Edits to a minibinder against a Treponema NlpC/P60 protein

The target is an NlpC/P60 domain-containing protein from Treponema.

Target sequence: MIWKDIRSFFFRLFLVLSAAVLSAAPSPKDSQRIAFVNNALNYLGTPYRYGGRSAKGMDCSGLVCRNGAEVLKLQMPRRSDAIAEYSKRITDEEIQPGDLLFFNTAGGISHVGIYLGAGKFIHSASDGPRTGVIVSSIQESYWKKTYRFAGSIMKPENIFLAESSVPFFSRTTENCPIHPDIRTNAPSAF

Starting binder sequence: SKMEEFIEYREKYLEAIENGDKKFLEYMKKTIEVEDELLEDPTEEERERMKELYEEVKERREKVDHSKLTPESPKDKAEAVILSAVGAKEEENQ

A model of the two together, with the target as the first chain:
Amino acid sequence: MIWKDIRSFFFRLFLVLSAAVLSAAPSPKDSQRIAFVNNALNYLGTPYRYGGRSAKGMDCSGLVCRNGAEVLKLQMPRRSDAIAEYSKRITDEEIQPGDLLFFNTAGGISHVGIYLGAGKFIHSASDGPRTGVIVSSIQESYWKKTYRFAGSIMKPENIFLAESSVPFFSRTTENCPIHPDIRTNAPSAF
Amino acid sequence: SKMEEFIEYREKYLEAIENGDKKFLEYMKKTIEVEDELLEDPTEEERERMKELYEEVKERREKVDHSKLTPESPKDKAEAVILSAVGAKEEENQ
Repeated sequence: MIWKDIRSFFFRLFLVLSAAVLSAAPSPKDSQRIAFVNNALNYLGTPYRYGGRSAKGMDCSGLVCRNGAEVLKLQMPRRSDAIAEYSKRITDEEIQPGDLLFFNTAGGISHVGIYLGAGKFIHSASDGPRTGVIVSSIQESYWKKTYRFAGSIMKPENIFLAESSVPFFSRTTENCPIHPDIRTNAPSAF
Repeated sequence: SKMEEFIEYREKYLEAIENGDKKFLEYMKKTIEVEDELLEDPTEEERERMKELYEEVKERREKVDHSKLTPESPKDKAEAVILSAVGAKEEENQ
């Protein structure tokens, strides 16, 4: 309990960086990343729902697909492994906020999240101590162990779409797509 | 140890913001990364020590003129904007 209060080290970060934010305008491509991340954050607390991509429930690739459509105007593949192939593979050193992190949680690429910076990512989790759209750390043993690679959907041609975006919309919630049991009775690849 | 790394990077962060050192963001990010590792499975002693260290951070940050803390590059400014948004949203969820 007490660590929840101290775990808000982000309060310190937020206070310091608020002064910096007020004094600076981001570049056009950085504005795209900011819009993408900020829109994803509006989905915090969305319940997990297999096959979902709405404010009422989302799976992991549902969050990414919806956020990509809303902010970047992308028609993205629906499954996390297909999103990995769709994205531009990047090295770990190239990862920036708004890039995608791909994980092997159930055999092959089966989970995806949106990188936020400082080792944090937002995703819709189906299992574990917290579920739904949450912020997790790549430094946690489970995510460090299952992480495989990163990809970017921030393409130069998408910059104009992001620049025309207004700041945050009112948002609610969604799901992660690890659910093979319904369709094929095969273990989830997600 | 990770506690020693946490103490070291936390102090570098505090010194950086007190002196207007443009590396403050780098030290803050490293402090967060080490903190996340410690928080996975901290001992009772580590929990209490981190709590004390956070209170010191709070006190020392209150004395800094935050209007003079400007990230060194446009990329660092953008990252600062994003991390600020993350922090604000995490605060709302607590």

All structures and binding effects described here come from computation, not measurement.

The first variant changes aspartate 36 to asparagine in the binder's second helix. Asp36 forms a salt bridge with target Lys120, hydrogen-bonds to Ser137 and touches Gln139. The takeaway for this edit is that predicted binding deteriorates. No reliable complex emerges, plausibly because the neutral amide cannot keep the salt bridge. The starting design remains the current lead.

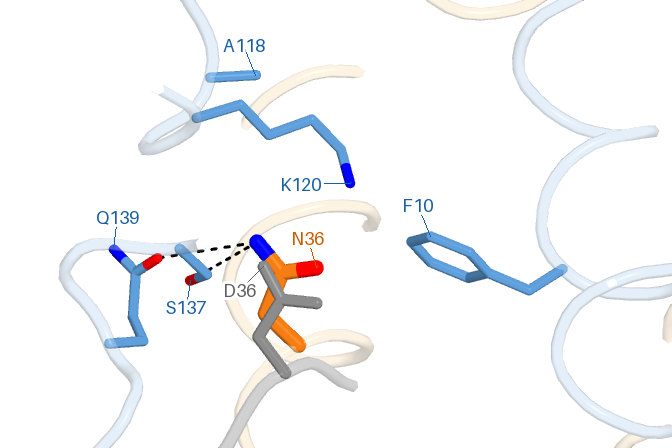
Aspartate 36 to asparagine near target Lys120, Ser137 and Gln139, with the old side chain gray, the new one orange and target residues blue. Dashes in these pictures mark polar contacts in a single prediction; the text follows the consensus of the predictions, so the two can differ.

The next variant combines lysine 58 to tryptophan, leucine 83 to asparagine and alanine 85 to valine. Leu83, in the fourth helix, rests on target Gly117 and Ala118, while Lys58 only grazes Arg12, and Ala85 brushes Asn38 and Leu41. Versus the current lead, this variant is predicted to be a much weaker binder. Its placement is uncertain. Losing nonpolar packing at position 83 may contribute, but the edits cannot be separated.

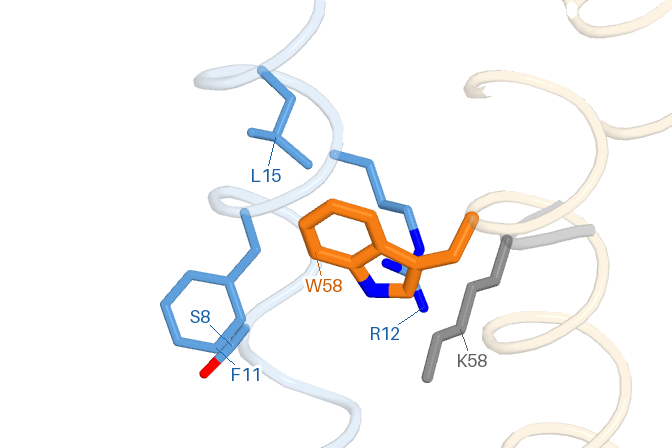
Lysine 58 to tryptophan, superimposed on the earlier pose, near target Phe11, Arg12 and Leu15.

Tyrosine 54 to isoleucine alters a third-helix residue that lies against target Phe9. Bearing this edit, the binder is predicted to bind more strongly. Ile54 keeps that contact, while binder Glu33 gains target Ala118, and binder Pro71 and Lys77 reach Val21. A smaller nonpolar side chain may let the surfaces settle together better. This variant becomes the current lead.

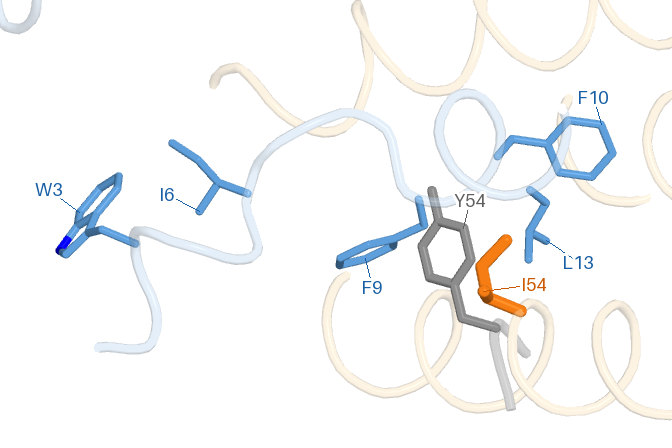
Tyrosine 54 to isoleucine near target Ile6, Phe9 and Phe10.

Methionine 28 to tyrosine is paired with isoleucine 32 to methionine in the second helix. Both original residues touch target Phe10, and Ile32 also meets Phe11 and Ala118. According to the prediction, the pair makes the binder worse at holding the target, and it is dropped. Met32 keeps the same partners, while Tyr28 adds target Leu15 and a hydrogen bond to the Phe10 backbone. Binder Leu39 gains Arg7 and Glu33 loses Ala118, but these shifts do not clearly explain the decline.

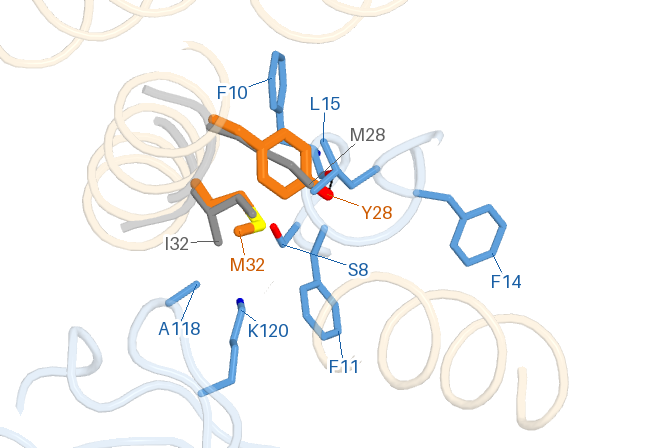
Methionine 28 to tyrosine and isoleucine 32 to methionine near target Phe10, Phe11, Leu15 and Ala118.

Another variant carries methionine 28 to isoleucine, isoleucine 82 to methionine and glutamine 94 to tryptophan. Met28 contacts target Phe10, Ile82 nestles against Ile34, Val37 and Pro97, and the terminal Gln94 touches Lys4 and Arg7. The expectation is that these edits weaken binding greatly. The complex cannot be modelled with confidence. Flexible methionine may fit the nonpolar patch less well than branched Ile82, though either other edit could be responsible.

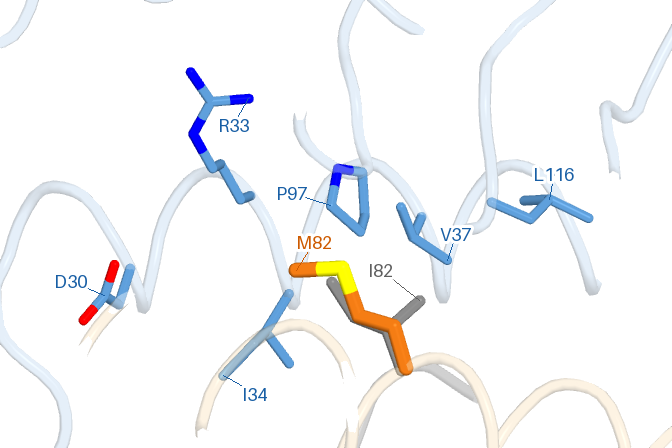
Isoleucine 82 to methionine near target Ile34, Val37 and Pro97.

Two edits are then made together: isoleucine 32 to alanine and leucine 83 to valine. Both original residues contact target Phe11 and Ala118, with Ile32 also reaching Phe10 and Leu83 reaching Gly117. The computed outcome for binding is a large decline. No dependable pose results. Shortening both side chains probably leaves a gap over the same patch of target.

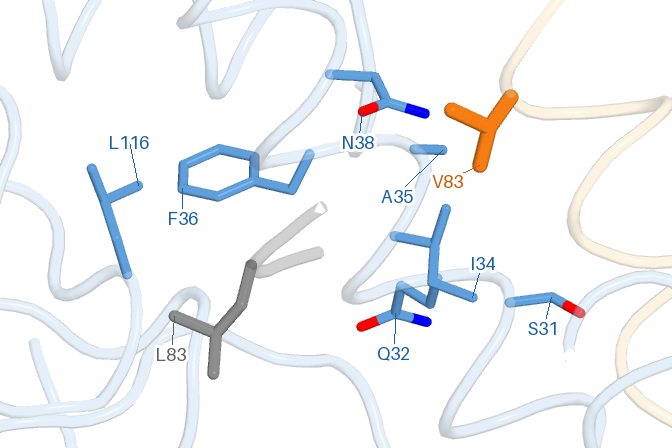
Leucine 83 to valine, superimposed on the earlier pose, near target Ile34, Ala35 and Asn38.

Arginine 61 to glutamate accompanies serine 84 to glutamine. Arg61, in the third helix, lies against target Leu13 and hydrogen-bonds to its backbone, while Ser84 scarcely reaches Phe14, Leu15 and Leu17. The takeaway here is that predicted binding improves. Glu61 now touches target Val16 and Gln84 settles against Phe14 and Leu17, although binder Pro71 loses Val21. The longer glutamine may cover this hydrophobic stretch better, but neither edit is tested alone. Both join the current lead.

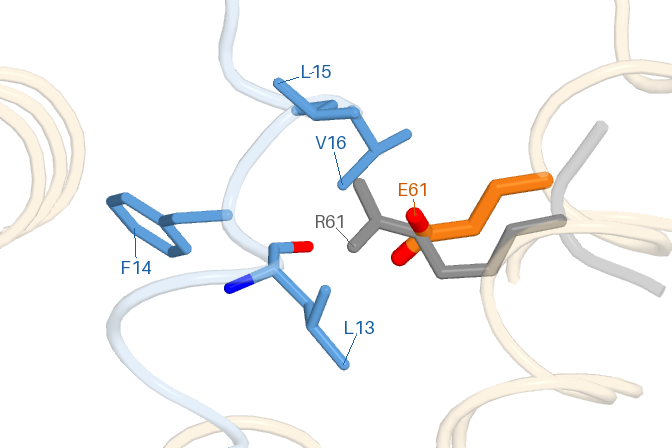
Arginine 61 to glutamate near target Leu13, Phe14, Leu15 and Val16.

Valine 86 to tryptophan enlarges a fourth-helix residue that contacts target Phe11, Leu41, Leu116 and Val135. Versus the current lead, this variant is predicted to be far weaker, and it is set aside. Trp86 trades Phe11 for Phe10 and adds Lys120, while binder Glu90 loses Val135 and Arg47 gains Trp3. The bulky ring may demand an adjustment that is unfavorable in this design, though the contacts alone do not account for so large a drop.

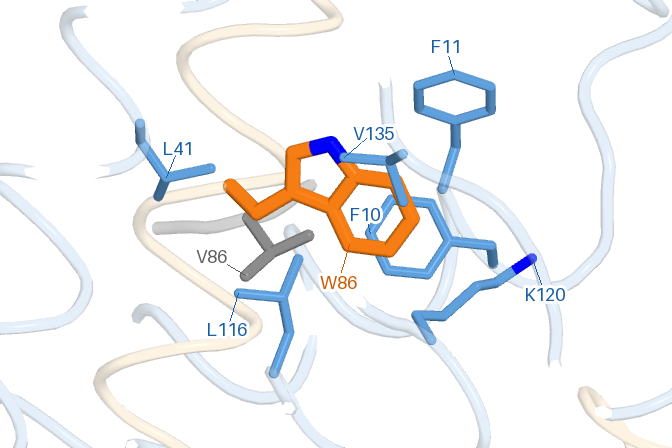
Valine 86 to tryptophan near target Leu41, Leu116, Lys120 and Val135.

Lysine 75 to tyrosine affects the start of the fourth helix, where the lysine touches target Gln96. Bearing this edit, the binder is expected to bind much less strongly. Its position on the target is unresolved. A rigid, neutral ring may suit this polar edge less well than a flexible, charged chain.

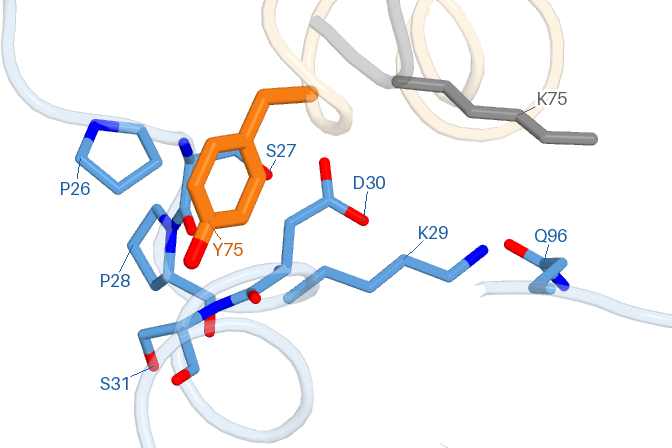
Lysine 75 to tyrosine, superimposed on the earlier pose, near target Lys29, Asp30 and Gln96.

Leucine 83 to phenylalanine replaces the side chain lying on target Phe11, Gly117 and Ala118. According to the prediction, this makes the binder much worse at holding the target. Phe83 keeps Gly117 and Ala118 but exchanges Phe11 for Leu13, and binder Glu61 gains a salt bridge with Arg12. Together with the asparagine and valine variants, this suggests that the site needs leucine's size and shape, although only phenylalanine is tested alone.

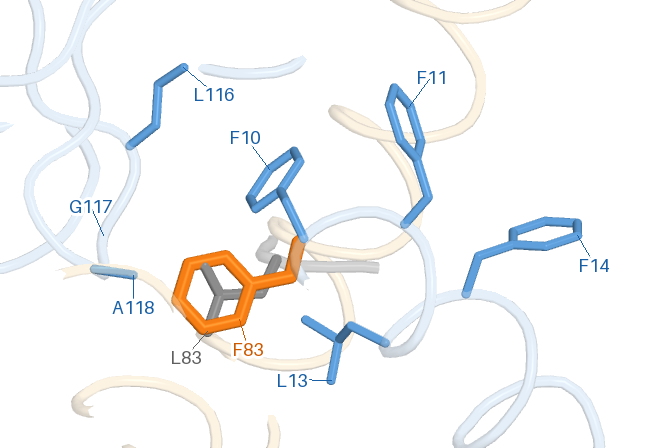
Leucine 83 to phenylalanine near target Phe11, Leu13, Gly117 and Ala118.

Glutamate 37 to aspartate shortens a second-helix residue that forms a salt bridge with target Lys144. The expectation is that this leaves binding about the same. Asp37 gives up the bridge and touches target Gln139 instead, so that charge pair appears dispensable. The current lead keeps Glu37.

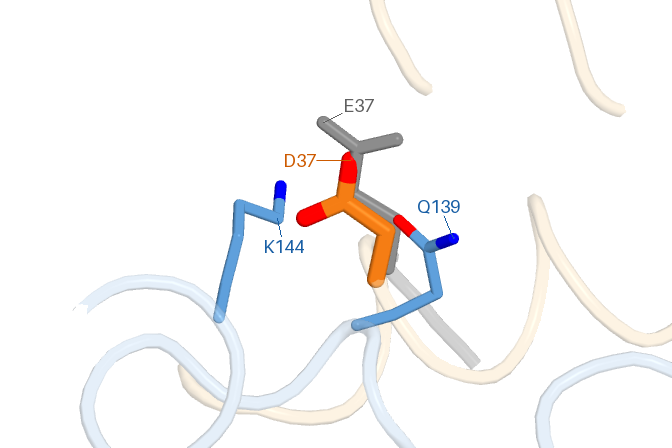
Glutamate 37 to aspartate near target Gln139 and Lys144.

Three edits are made to the fourth helix: lysine 77 to leucine, alanine 78 to leucine and valine 86 to tryptophan. Lys77 has no consistent partner, Ala78 touches target Asp30, and Val86 meets Phe11, Leu41, Leu116 and Val135. The computed outcome for binding is an improvement. Leu77 reaches target Ala25, Leu78 spans Asp30, Ile34 and Pro97, and Trp86 lies against Leu41, Lys120 and Val135. Binder Lys75 gains a hydrogen bond to the target Glu93 backbone and Glu79 meets Tyr115, while Glu90 again loses Val135. Since Trp86 alone fares badly, one or both leucines probably offset its cost or help the helix accommodate it. All three edits enter the current lead.

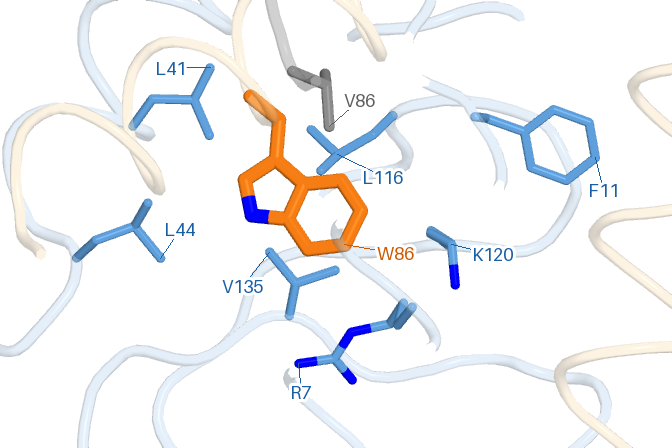
Valine 86 to tryptophan near target Leu41, Lys120 and Val135.

Glutamate 62 to phenylalanine changes a third-helix residue that touches target Leu15. The takeaway for this edit is that predicted binding deteriorates sharply. No trustworthy arrangement is found. A ring beside a leucine might seem favorable, and the known contact does not explain the loss.

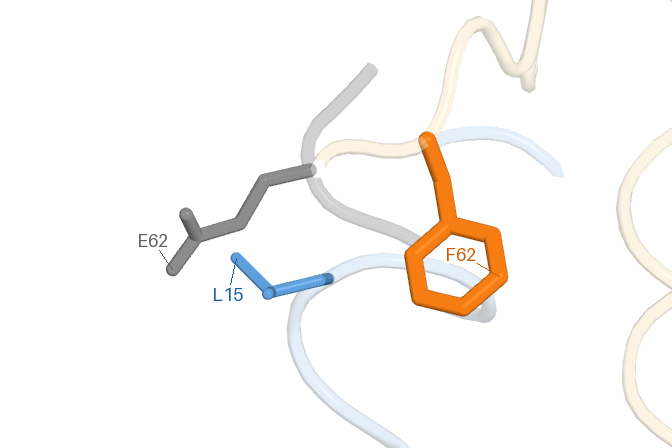
Glutamate 62 to phenylalanine, superimposed on the earlier pose, near target Leu15.

A second-helix variant combines lysine 29 to alanine, glutamate 35 to aspartate and glutamate 40 to leucine. Lys29 contacts target Ala118, and Glu35 skims Arg7, Phe10 and Phe11. Glu40 lies against Glu140 and Ser141, hydrogen-bonding to the serine's side chain and backbone. Versus the current lead, this variant is predicted to bind far more weakly. It has no well-defined pose. Leucine cannot make Glu40's hydrogen bonds, a plausible cause that is not isolated here.

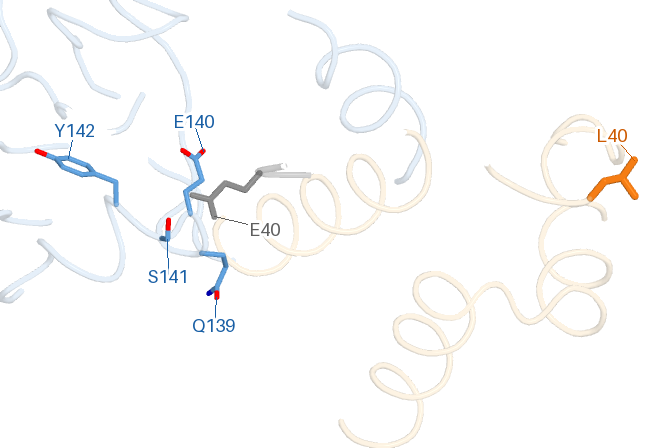
Glutamate 40 to leucine, superimposed on the earlier pose, near target Glu140 and Ser141.

Aspartate 36 to glutamate lengthens the residue that pairs with target Lys120, hydrogen-bonds to Ser137 and touches Gln139. Bearing this edit, the binder is predicted to bind much less strongly. The modelled complex is unreliable even though the charge is preserved. Taken with the asparagine variant, this suggests that the site needs both a negative charge and aspartate's short reach.

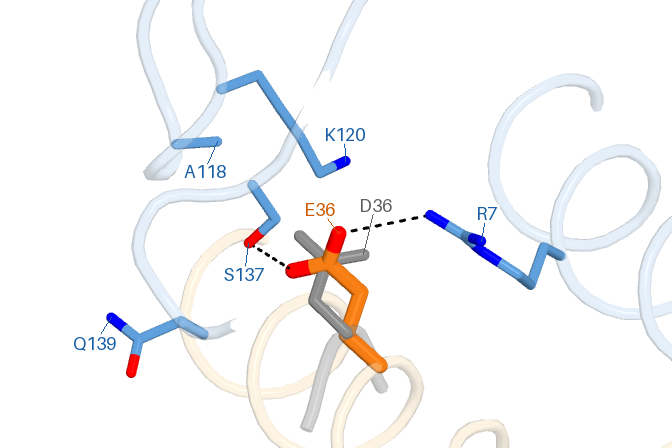
Aspartate 36 to glutamate near target Lys120, Ser137 and Gln139.

The best design overall carries Ile54, Glu61, Leu77, Leu78, Gln84 and Trp86. It is predicted to bind far better than the starting design, with a confidently modelled interface.

Final binder sequence: SKMEEFIEYREKYLEAIENGDKKFLEYMKKTIEVEDELLEDPTEEERERMKELIEEVKEREEKVDHSKLTPESPKDLLEAVILQAWGAKEEENQ

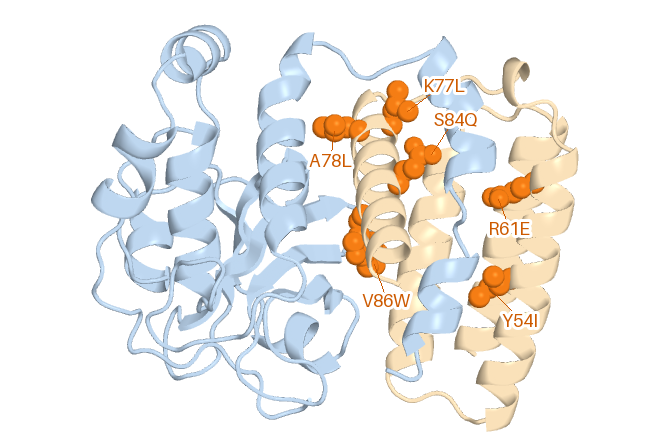
The final complex, with the target pale blue, the binder pale orange and side chains that differ from the start as orange spheres.

The predictions favor a binder with a precise polar anchor on its second helix: Asp36 against target Lys120 and Ser137, probably supported by Glu40 at Ser141. Position 37 tolerates either acidic residue. They also favor closely fitted nonpolar side chains, with Ile54 near target Phe9 and Phe10, and Leu83 over Gly117. Evidence from combined edits supports keeping Met28 and Ile32 along the target's hydrophobic N-terminal stretch, Ile82 against Ile34, Val37 and Pro97, and the pairing of Glu61 with Gln84 near Phe14 and Val16. Trp86, beside target Leu41 and Val135, is favored only in the company of Leu77 and Leu78. The predictions argue against neutralizing or lengthening binder Asp36, shrinking Ile32 and Leu83 together, and placing aromatic rings at positions 62, 75 or 83.